# Interface swaps in a minibinder against a Desulfobacteraceae glyoxalase

Target, glyoxalase from Desulfobacteraceae: MPDKKIITTNMILYCRNWKKTVQFYRDILRFPIRFSSDWFYEFSLNESSRLSIADENRSSIKAPLCKGLTITMQVEDIDATWSDFSGMQLNPTPIQSHPWHAKVFYIVDPEGHRLEIWQETKEYHTK

Starting binder: GRREFVADLDGFRITITVDRDPEEGPNWVRVRIIIEDADGTESPPLLLSADLSADVDLHFSVDDSDGDRYFFRARLRELRN

Structure prediction before any mutation:
């Protein structure tokens, strides 16, 4: 009996400013490329999660303007990530702690998507 | 409150959980998407937040172990009466 098993999931963003947005993820953030074409780049976030950037102008899909969209990414070391992003002049927001045991900061991509970077702050795992 | 939407598509079960996030703004929600295969194995969650003052289209895909790719679209909107 063939059973389909999930290997990866992929969030797909249709972008008006595709070239600049691809350059942001590919050249500045340096996410590994899983697949690329003249209208679609798929980046690896980890072994099972992907983020893809598609050219809205070359697709039949017309996405709403992205002002209200935030993509959430969990990291192992938010302080190191913040320091790296600050050194890349990405203007990350200050790290904030939340009562639900998370530290969070934000950057913005060229399309206007907000990227929420967070780390879980479980005390039983920190020593 | 939390709202949950479930759909069965192409042999996957897609669960979208939507929680209001009033600290971000009156129309902001946090969205969690989990895709479950026929064996009950869950994907890592797709996590995002969105401002539902306008319609929001979410596009996502799944690769399976056979190398097939499945594309999904979810449209989120706030209903008013």
């Amino acid at each position: 009996m063939p059973d389909k098993k999930i290997i990866t999931t992929n969030m797909i963003l249709y972008c008006r400013n595709w070239k600049k947005t691809v350059q942001f993820y590919r050249d500045i953030l340096r996410f590994p490329i899983r697949f690329s074409s003249d209208w679609f780049y798929e980046f690896s976030l980890n072994e099972s999660s992907r983020l893809s950037i598609a050219d809205e102008n070359r697709s039949s899909i017309k996405a709403p303007l992205c002002k209200g969209l935030t993509i959430t990414m969990q990291v192992e070391d938010i302080d190191a990530t913040w320091s790296d992003f600050s050194g890349m002049q990405l203007n990350p927001t200050p790290i904030q702690s939340h009562p639900w045991h998370a530290k969070v900061f934000y950057i913005v991509d060229p399309e206007g998507h907000r990227l929420e970077i967070w780390q879980e702050t479980k005390e039983y795992h920190t020593k | 409150g939390r709202r949950e939407f479930v759909a069965d598509l192409d042999g996957f079960r897609i669960t979208i959980t939507v929680d209001r996030d009033p600290e971000e703004g009156p129309n902001w929600v946090r969205v969690r998407i989990i895709i479950e295969d026929a064996d009950g194995t869950e994907s890592p969650p797709l996590l995002l937040s969105a401002d539902l003052s306008a319609d929001v289209d979410l596009h996502f895909s799944v690769d399976d172990s056979d190398g097939d790719r499945y594309f999904f679209r979810a449209r989120l909107r706030e209903l008013r009466n």

All structures and outcomes here are computed predictions, and none has been tested experimentally.

## Step 1: L47N, S65A

With L47N and S65A, the design ranks about level with the start, which remains the template. The binder's Asn47 still touches target Thr72 but loses its backbone hydrogen bond. Ala65 keeps the backbone pairing with target Lys5, while giving up serine's extra hydrogen bond and its contact with Ile7.

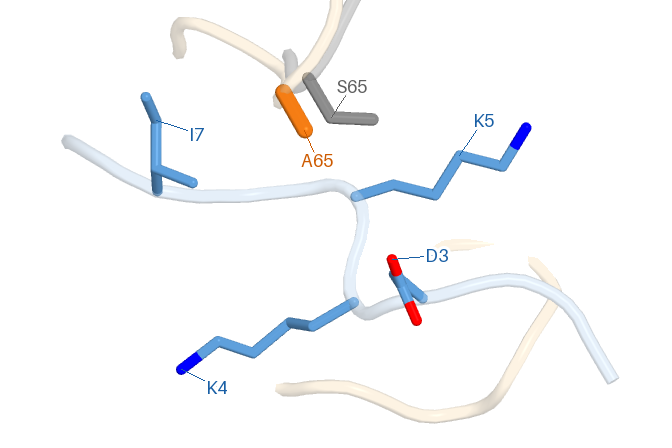
S65A near target Lys5 and Ile7, with the old side chain gray, the new one orange and target residues blue. Each close-up shows one of several predicted models, with close polar atoms joined by dashes; a bond that most other predictions lack is treated as absent in the text.

## Step 2: A50L, D51S

A50L and D51S are predicted to weaken binding. In the binder's fourth strand, Leu50 gains packing against target Leu69, but Ser51 loses the backbone pairing that aspartate had with target Gly68. The salt bridge from binder Arg30 to target Glu116 also disappears, so the added bulk may disturb the strand's fit.

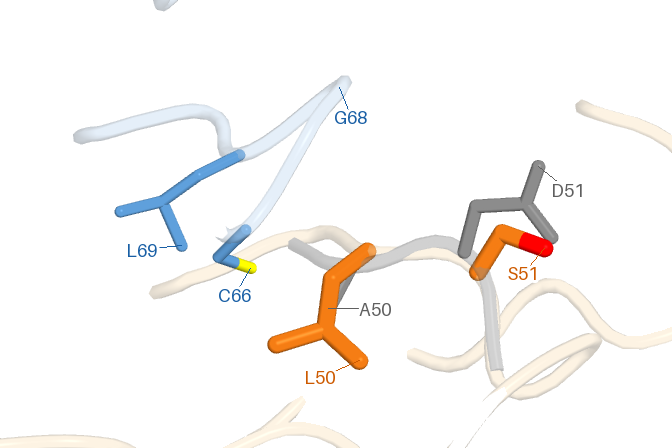
A50L and D51S beside target Gly68 and Leu69.

## Step 3: H59Y, D63N

H59Y and D63N leave the ranking essentially unchanged. Both fifth-strand residues keep their backbone bonds. Binder Tyr59 trades side-chain contact with target Ile12 for Ala63. Binder Asn63 still hydrogen-bonds to target Thr8 and removes a like charge near Glu42, with no net benefit for the pair.

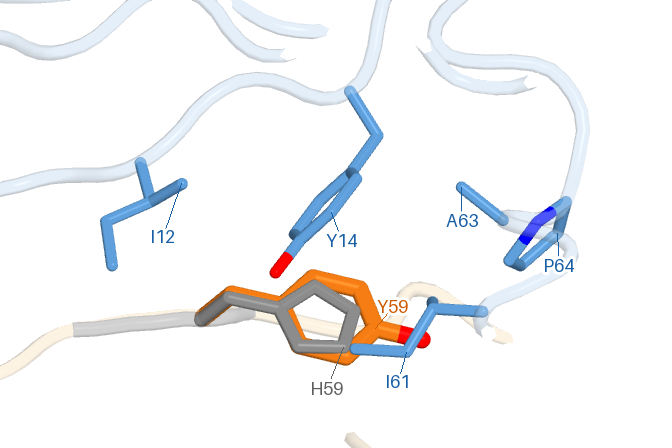
H59Y among target Ile12, Tyr14, Ile61 and Ala63.

## Step 4: F60M

F60M has no appreciable predicted effect. Either side chain at this fifth-strand position of the binder only grazes target Asn10 and Ile12, which probably explains the tolerance.

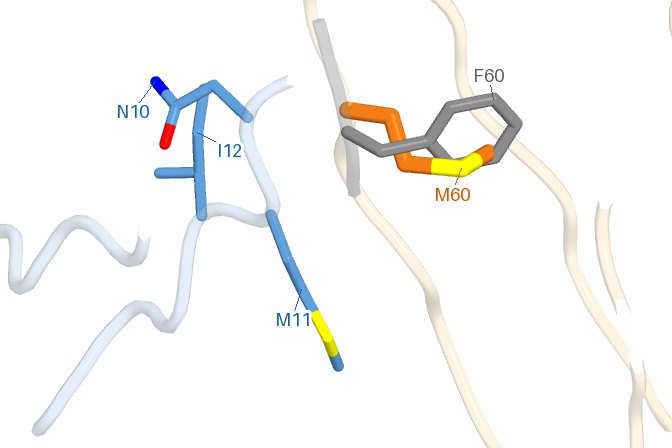
F60M near target Asn10, Met11 and Ile12.

## Step 5: E23A, A50E

The modelled interface deteriorates with E23A and A50E. The binder's loop residue 23 loses only a marginal contact with target Trp100. Glu50 places a charge against hydrophobic target Leu69, and binder Leu47 separates from Thr72. Both larger residues at position 50 accompany setbacks, though neither is tested alone.

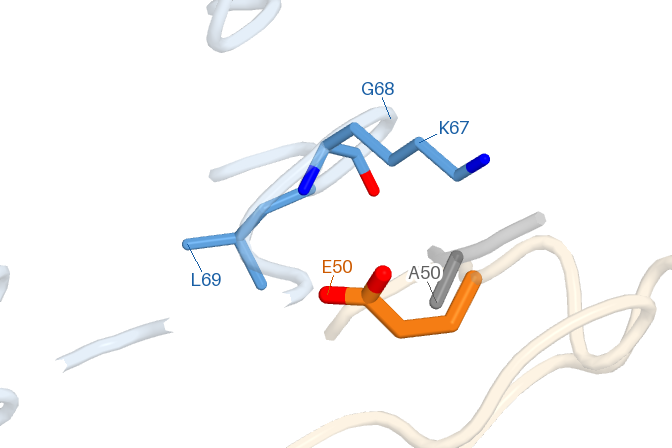
A50E beside target Gly68 and Leu69.

## Step 6: L46S

L46S ranks much like the template. The small serine gives up most of leucine's contact with target Met11. Nearby, binder Leu48 picks up target Ile71, which may compensate.

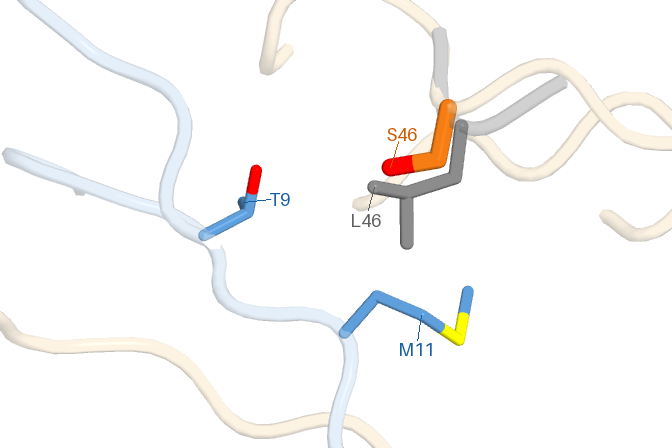
L46S near target Thr9 and Met11.

## Step 7: D39Y, S61Q

The design with D39Y and S61Q is expected to be a weaker binder. Tyr39, in a binder loop, lies against target residues 3 to 5 but cannot replace aspartate's salt bridge to Lys5. Gln61 retains backbone pairing with target Asn10 and loses serine's side-chain hydrogen bond. Either polar loss could be responsible.

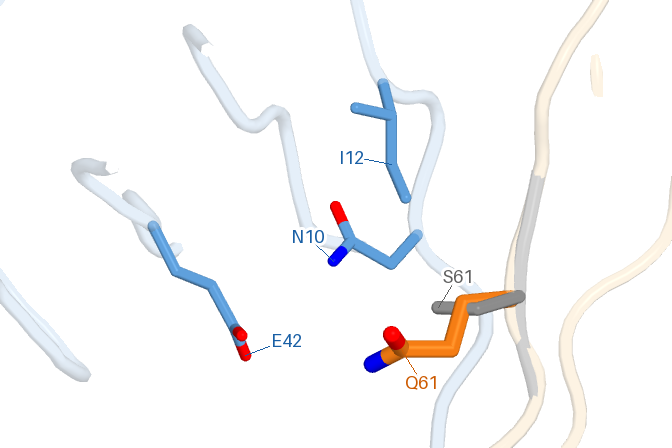
S61Q near target Asn10, Ile12 and Glu42.

## Step 8: L47A, S49M, A54V

The modelled interface improves with L47A, S49M and A54V, and this design becomes the template. Binder Met49 keeps the backbone pairing with target Thr70 and replaces serine's hydrogen bond with packing, plausibly suiting threonine's methyl group. Ala47 keeps a backbone bond to target Thr72, while loop residue Val54 makes no lasting contact. The individual contributions are unresolved.

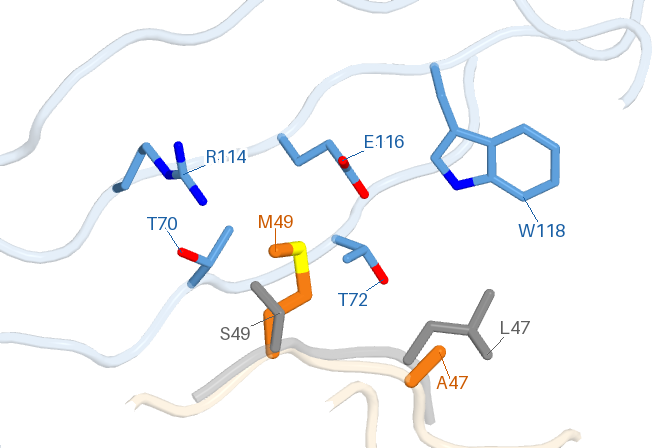
S49M and L47A near target Thr70 and Thr72.

## Step 9: V54I, D57M, Y70F

V54I, D57M and Y70F are predicted to be roughly neutral. Binder positions 54 and 57 have at most glancing target contacts, before or after. Binder Phe70 lacks the hydroxyl that bonded to target Lys4, a loss perhaps offset as binder Val56 meets target Leu69.

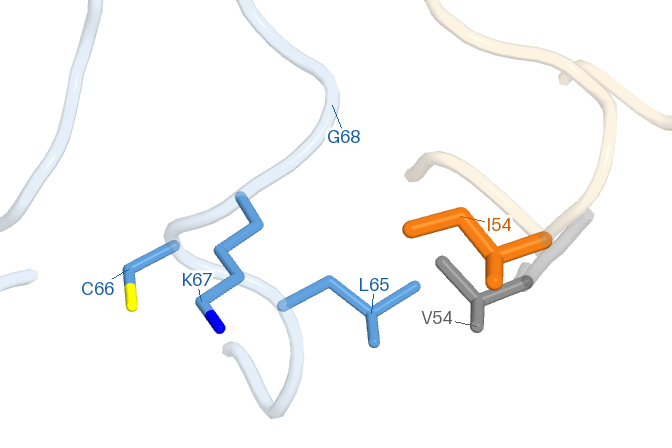
V54I beside target Lys67 and Gly68.

## Step 10: L48Y, D66N

L48Y and D66N are predicted to strengthen binding, and both enter the template. Binder Leu48 packed against target Met11, whereas tyrosine reaches Leu69 and Ile71 as well. Covering this hydrophobic patch is the likelier source of the gain, since loop residue Asn66 only brushes target Asp3 and Lys4. Binder Ala47 also pairs more fully with target Thr72.

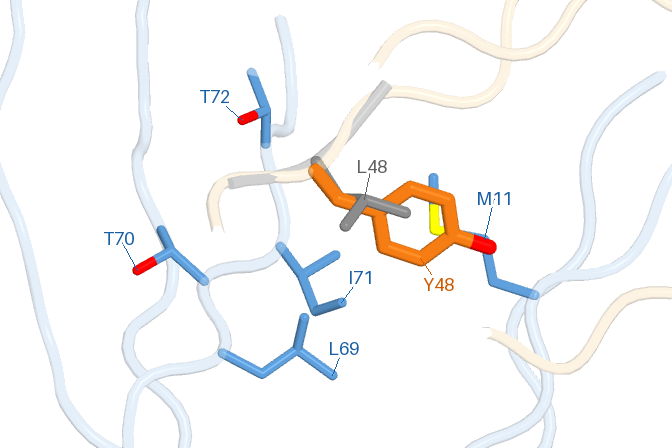
L48Y against target Met11, Leu69 and Ile71.

## Step 11: H59Y

On its own, H59Y ranks higher and is carried forward. The binder's tyrosine keeps histidine's backbone pairing with target Ile12 and its packing on Tyr14 and Ile61. It gives up packing on Ile12 and extends to Pro64 and Cys66, while binder Asp57 gains backbone pairing with target Leu65. The larger ring seems to help engage this target loop. Step 3 showed no gain, but had a different template and included D63N.

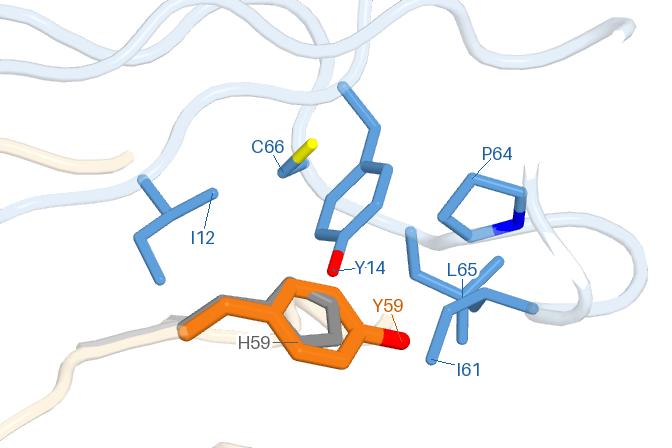
H59Y among target Tyr14, Ile61, Pro64 and Cys66.

## Step 12: E24P, T41S

The predicted effect of E24P and T41S is strongly negative. Proline removes the salt bridge between binder loop residue 24 and target Arg114, and may also constrain the loop. Position 41 only skims target Ile6 either way, making E24P the likelier cause, although binder Asp37 and Asp57 also lose hydrogen bonds to the target backbone.

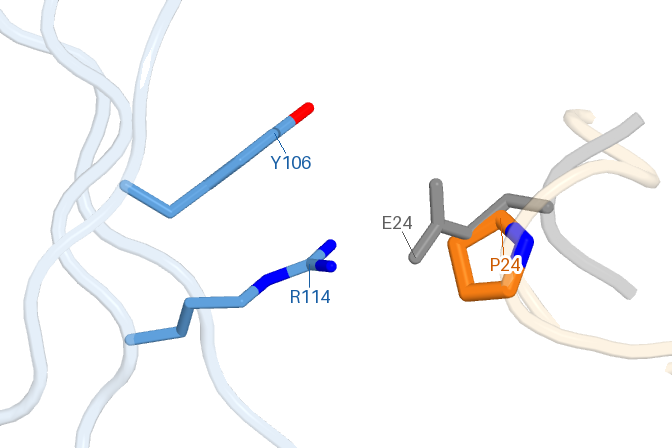
E24P near target Tyr106 and Arg114.

## Step 13: A47N, M49F, D64N

A47N, M49F and D64N rank far lower. Binder Phe49 keeps target Thr70 and reaches Glu116, Asn47 remains peripheral, and Asn64 still touches target Lys4, now without an opposing charge. Binder Tyr48 loses target Ile71, and binder Asp10 and Phe12 release Lys4. The rigid ring may fit poorly, but the contacts do not clearly explain so large a drop.

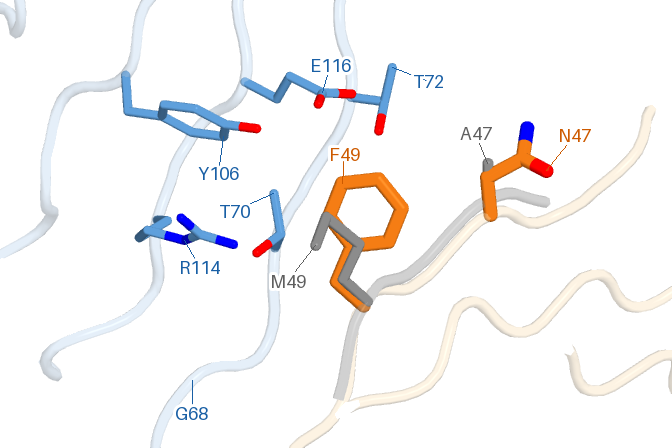
M49F and A47N near target Thr70, Thr72 and Glu116.

## Step 14: A47I, Y48F, N66V

A47I, Y48F and N66V give a weaker predicted binder. Binder Ile47 gains a backbone bond to target Thr72. Phe48 keeps target Met11 but exchanges Ile71 for Leu69, and Val66 settles against target Lys4 as binder Asp10 and Phe12 leave it. A ring at 48 evidently does not guarantee the same fit, though the hydroxyl's role is not isolated.

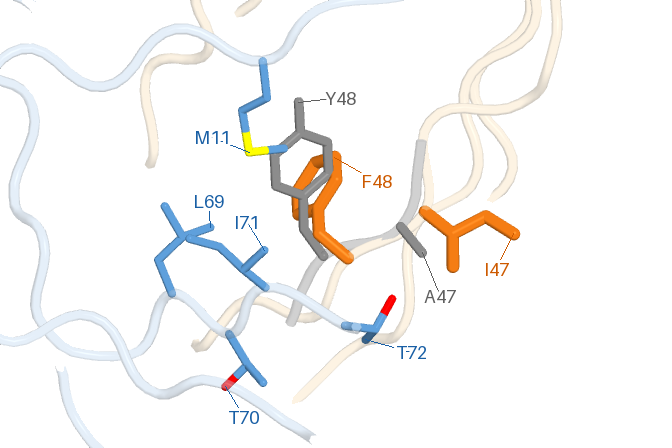
Y48F and A47I near target Met11, Leu69, Ile71 and Thr72.

## Step 15: D37F, D55E, D63E

The modelled interface deteriorates sharply with D37F, D55E and D63E. Binder Phe37 adds packing on target Lys4 but loses aspartate's hydrogen bond to the Ile6 backbone. Glu63 gains a salt bridge to target Arg50 and loses the side-chain bond to Thr8. Glu55 drifts from a marginal contact with target Leu65. The short, well-placed hydrogen bonds may matter more than the new contacts.

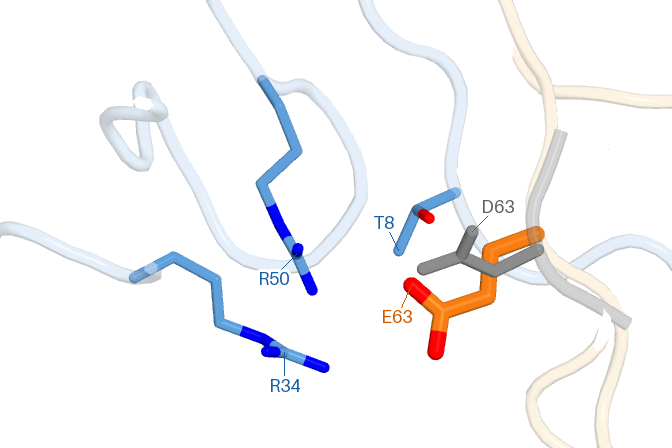
D63E near target Thr8, Arg34 and Arg50.

## Step 16: A47L, M49S, Y59N

A47L, M49S and Y59N are predicted to weaken binding. The restored binder residues Leu47 and Ser49 pair with target Thr72 and Thr70. Asn59 touches target Ile12 and Tyr14 but no longer reaches Ile61, Pro64 or Cys66, and binder Asp57 separates from Leu65. This roughly reverses step 11, consistent with a need for tyrosine's reach.

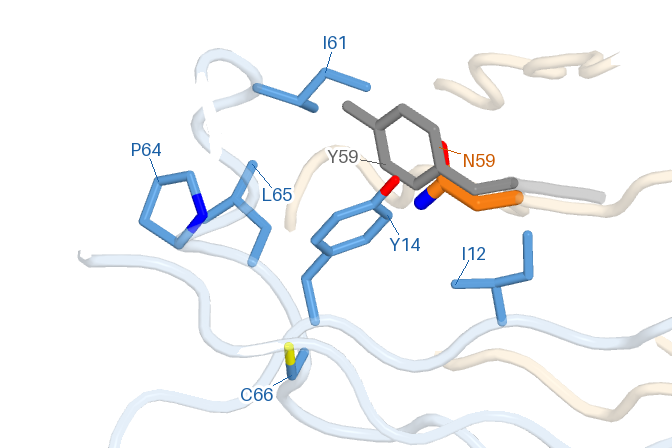
Y59N among target Ile12, Tyr14, Ile61 and Pro64.

## The resulting design

The best design comes from step 11 and carries L47A, L48Y, S49M, A54V, H59Y and D66N. It ranks far higher than the start, and its interface is predicted with confidence.

Final binder: GRREFVADLDGFRITITVDRDPEEGPNWVRVRIIIEDADGTESPPLAYMADLSVDVDLYFSVDDSNGDRYFFRARLRELRN

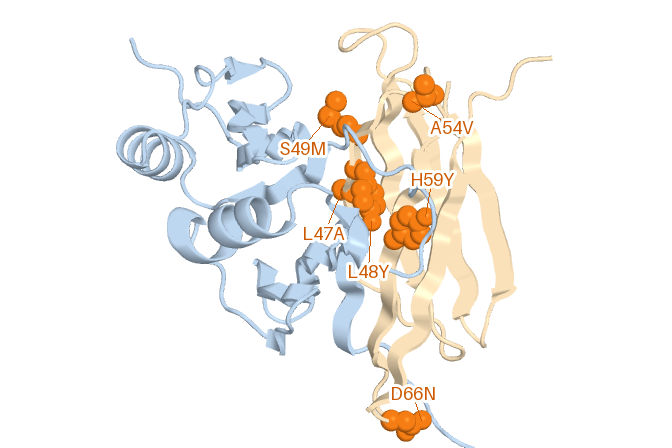
The whole final complex, with the target pale blue, the binder pale orange and side chains that differ from the start as orange spheres.

## What this target wants

The predictions favor backbone pairing on two fronts: binder residues 59, 61, 63 and 65 along target residues 5 to 12, and binder residue 49 with target Thr70. They favor tyrosine at binder position 59, reaching target Tyr14, Ile61, Pro64 and Cys66, which is the only gain traced to a single swap. With less certainty, they favor Tyr48 over target Met11 and Ile71, and flexible Met49 beside small Ala47.

The better-ranked designs keep binder Glu24, Arg30 and Asp39 opposite target Arg114, Glu116 and Lys5. They also keep short hydrogen-bonding side chains at binder positions 37, 61 and 63. Positions 46, 54 and 60 tolerate the changes tried.

The swaps to avoid, all judged in combination with others, are proline at 24, larger residues at 50, phenylalanine at 48 or 49, asparagine at 59, and longer or bulkier replacements that break those polar contacts.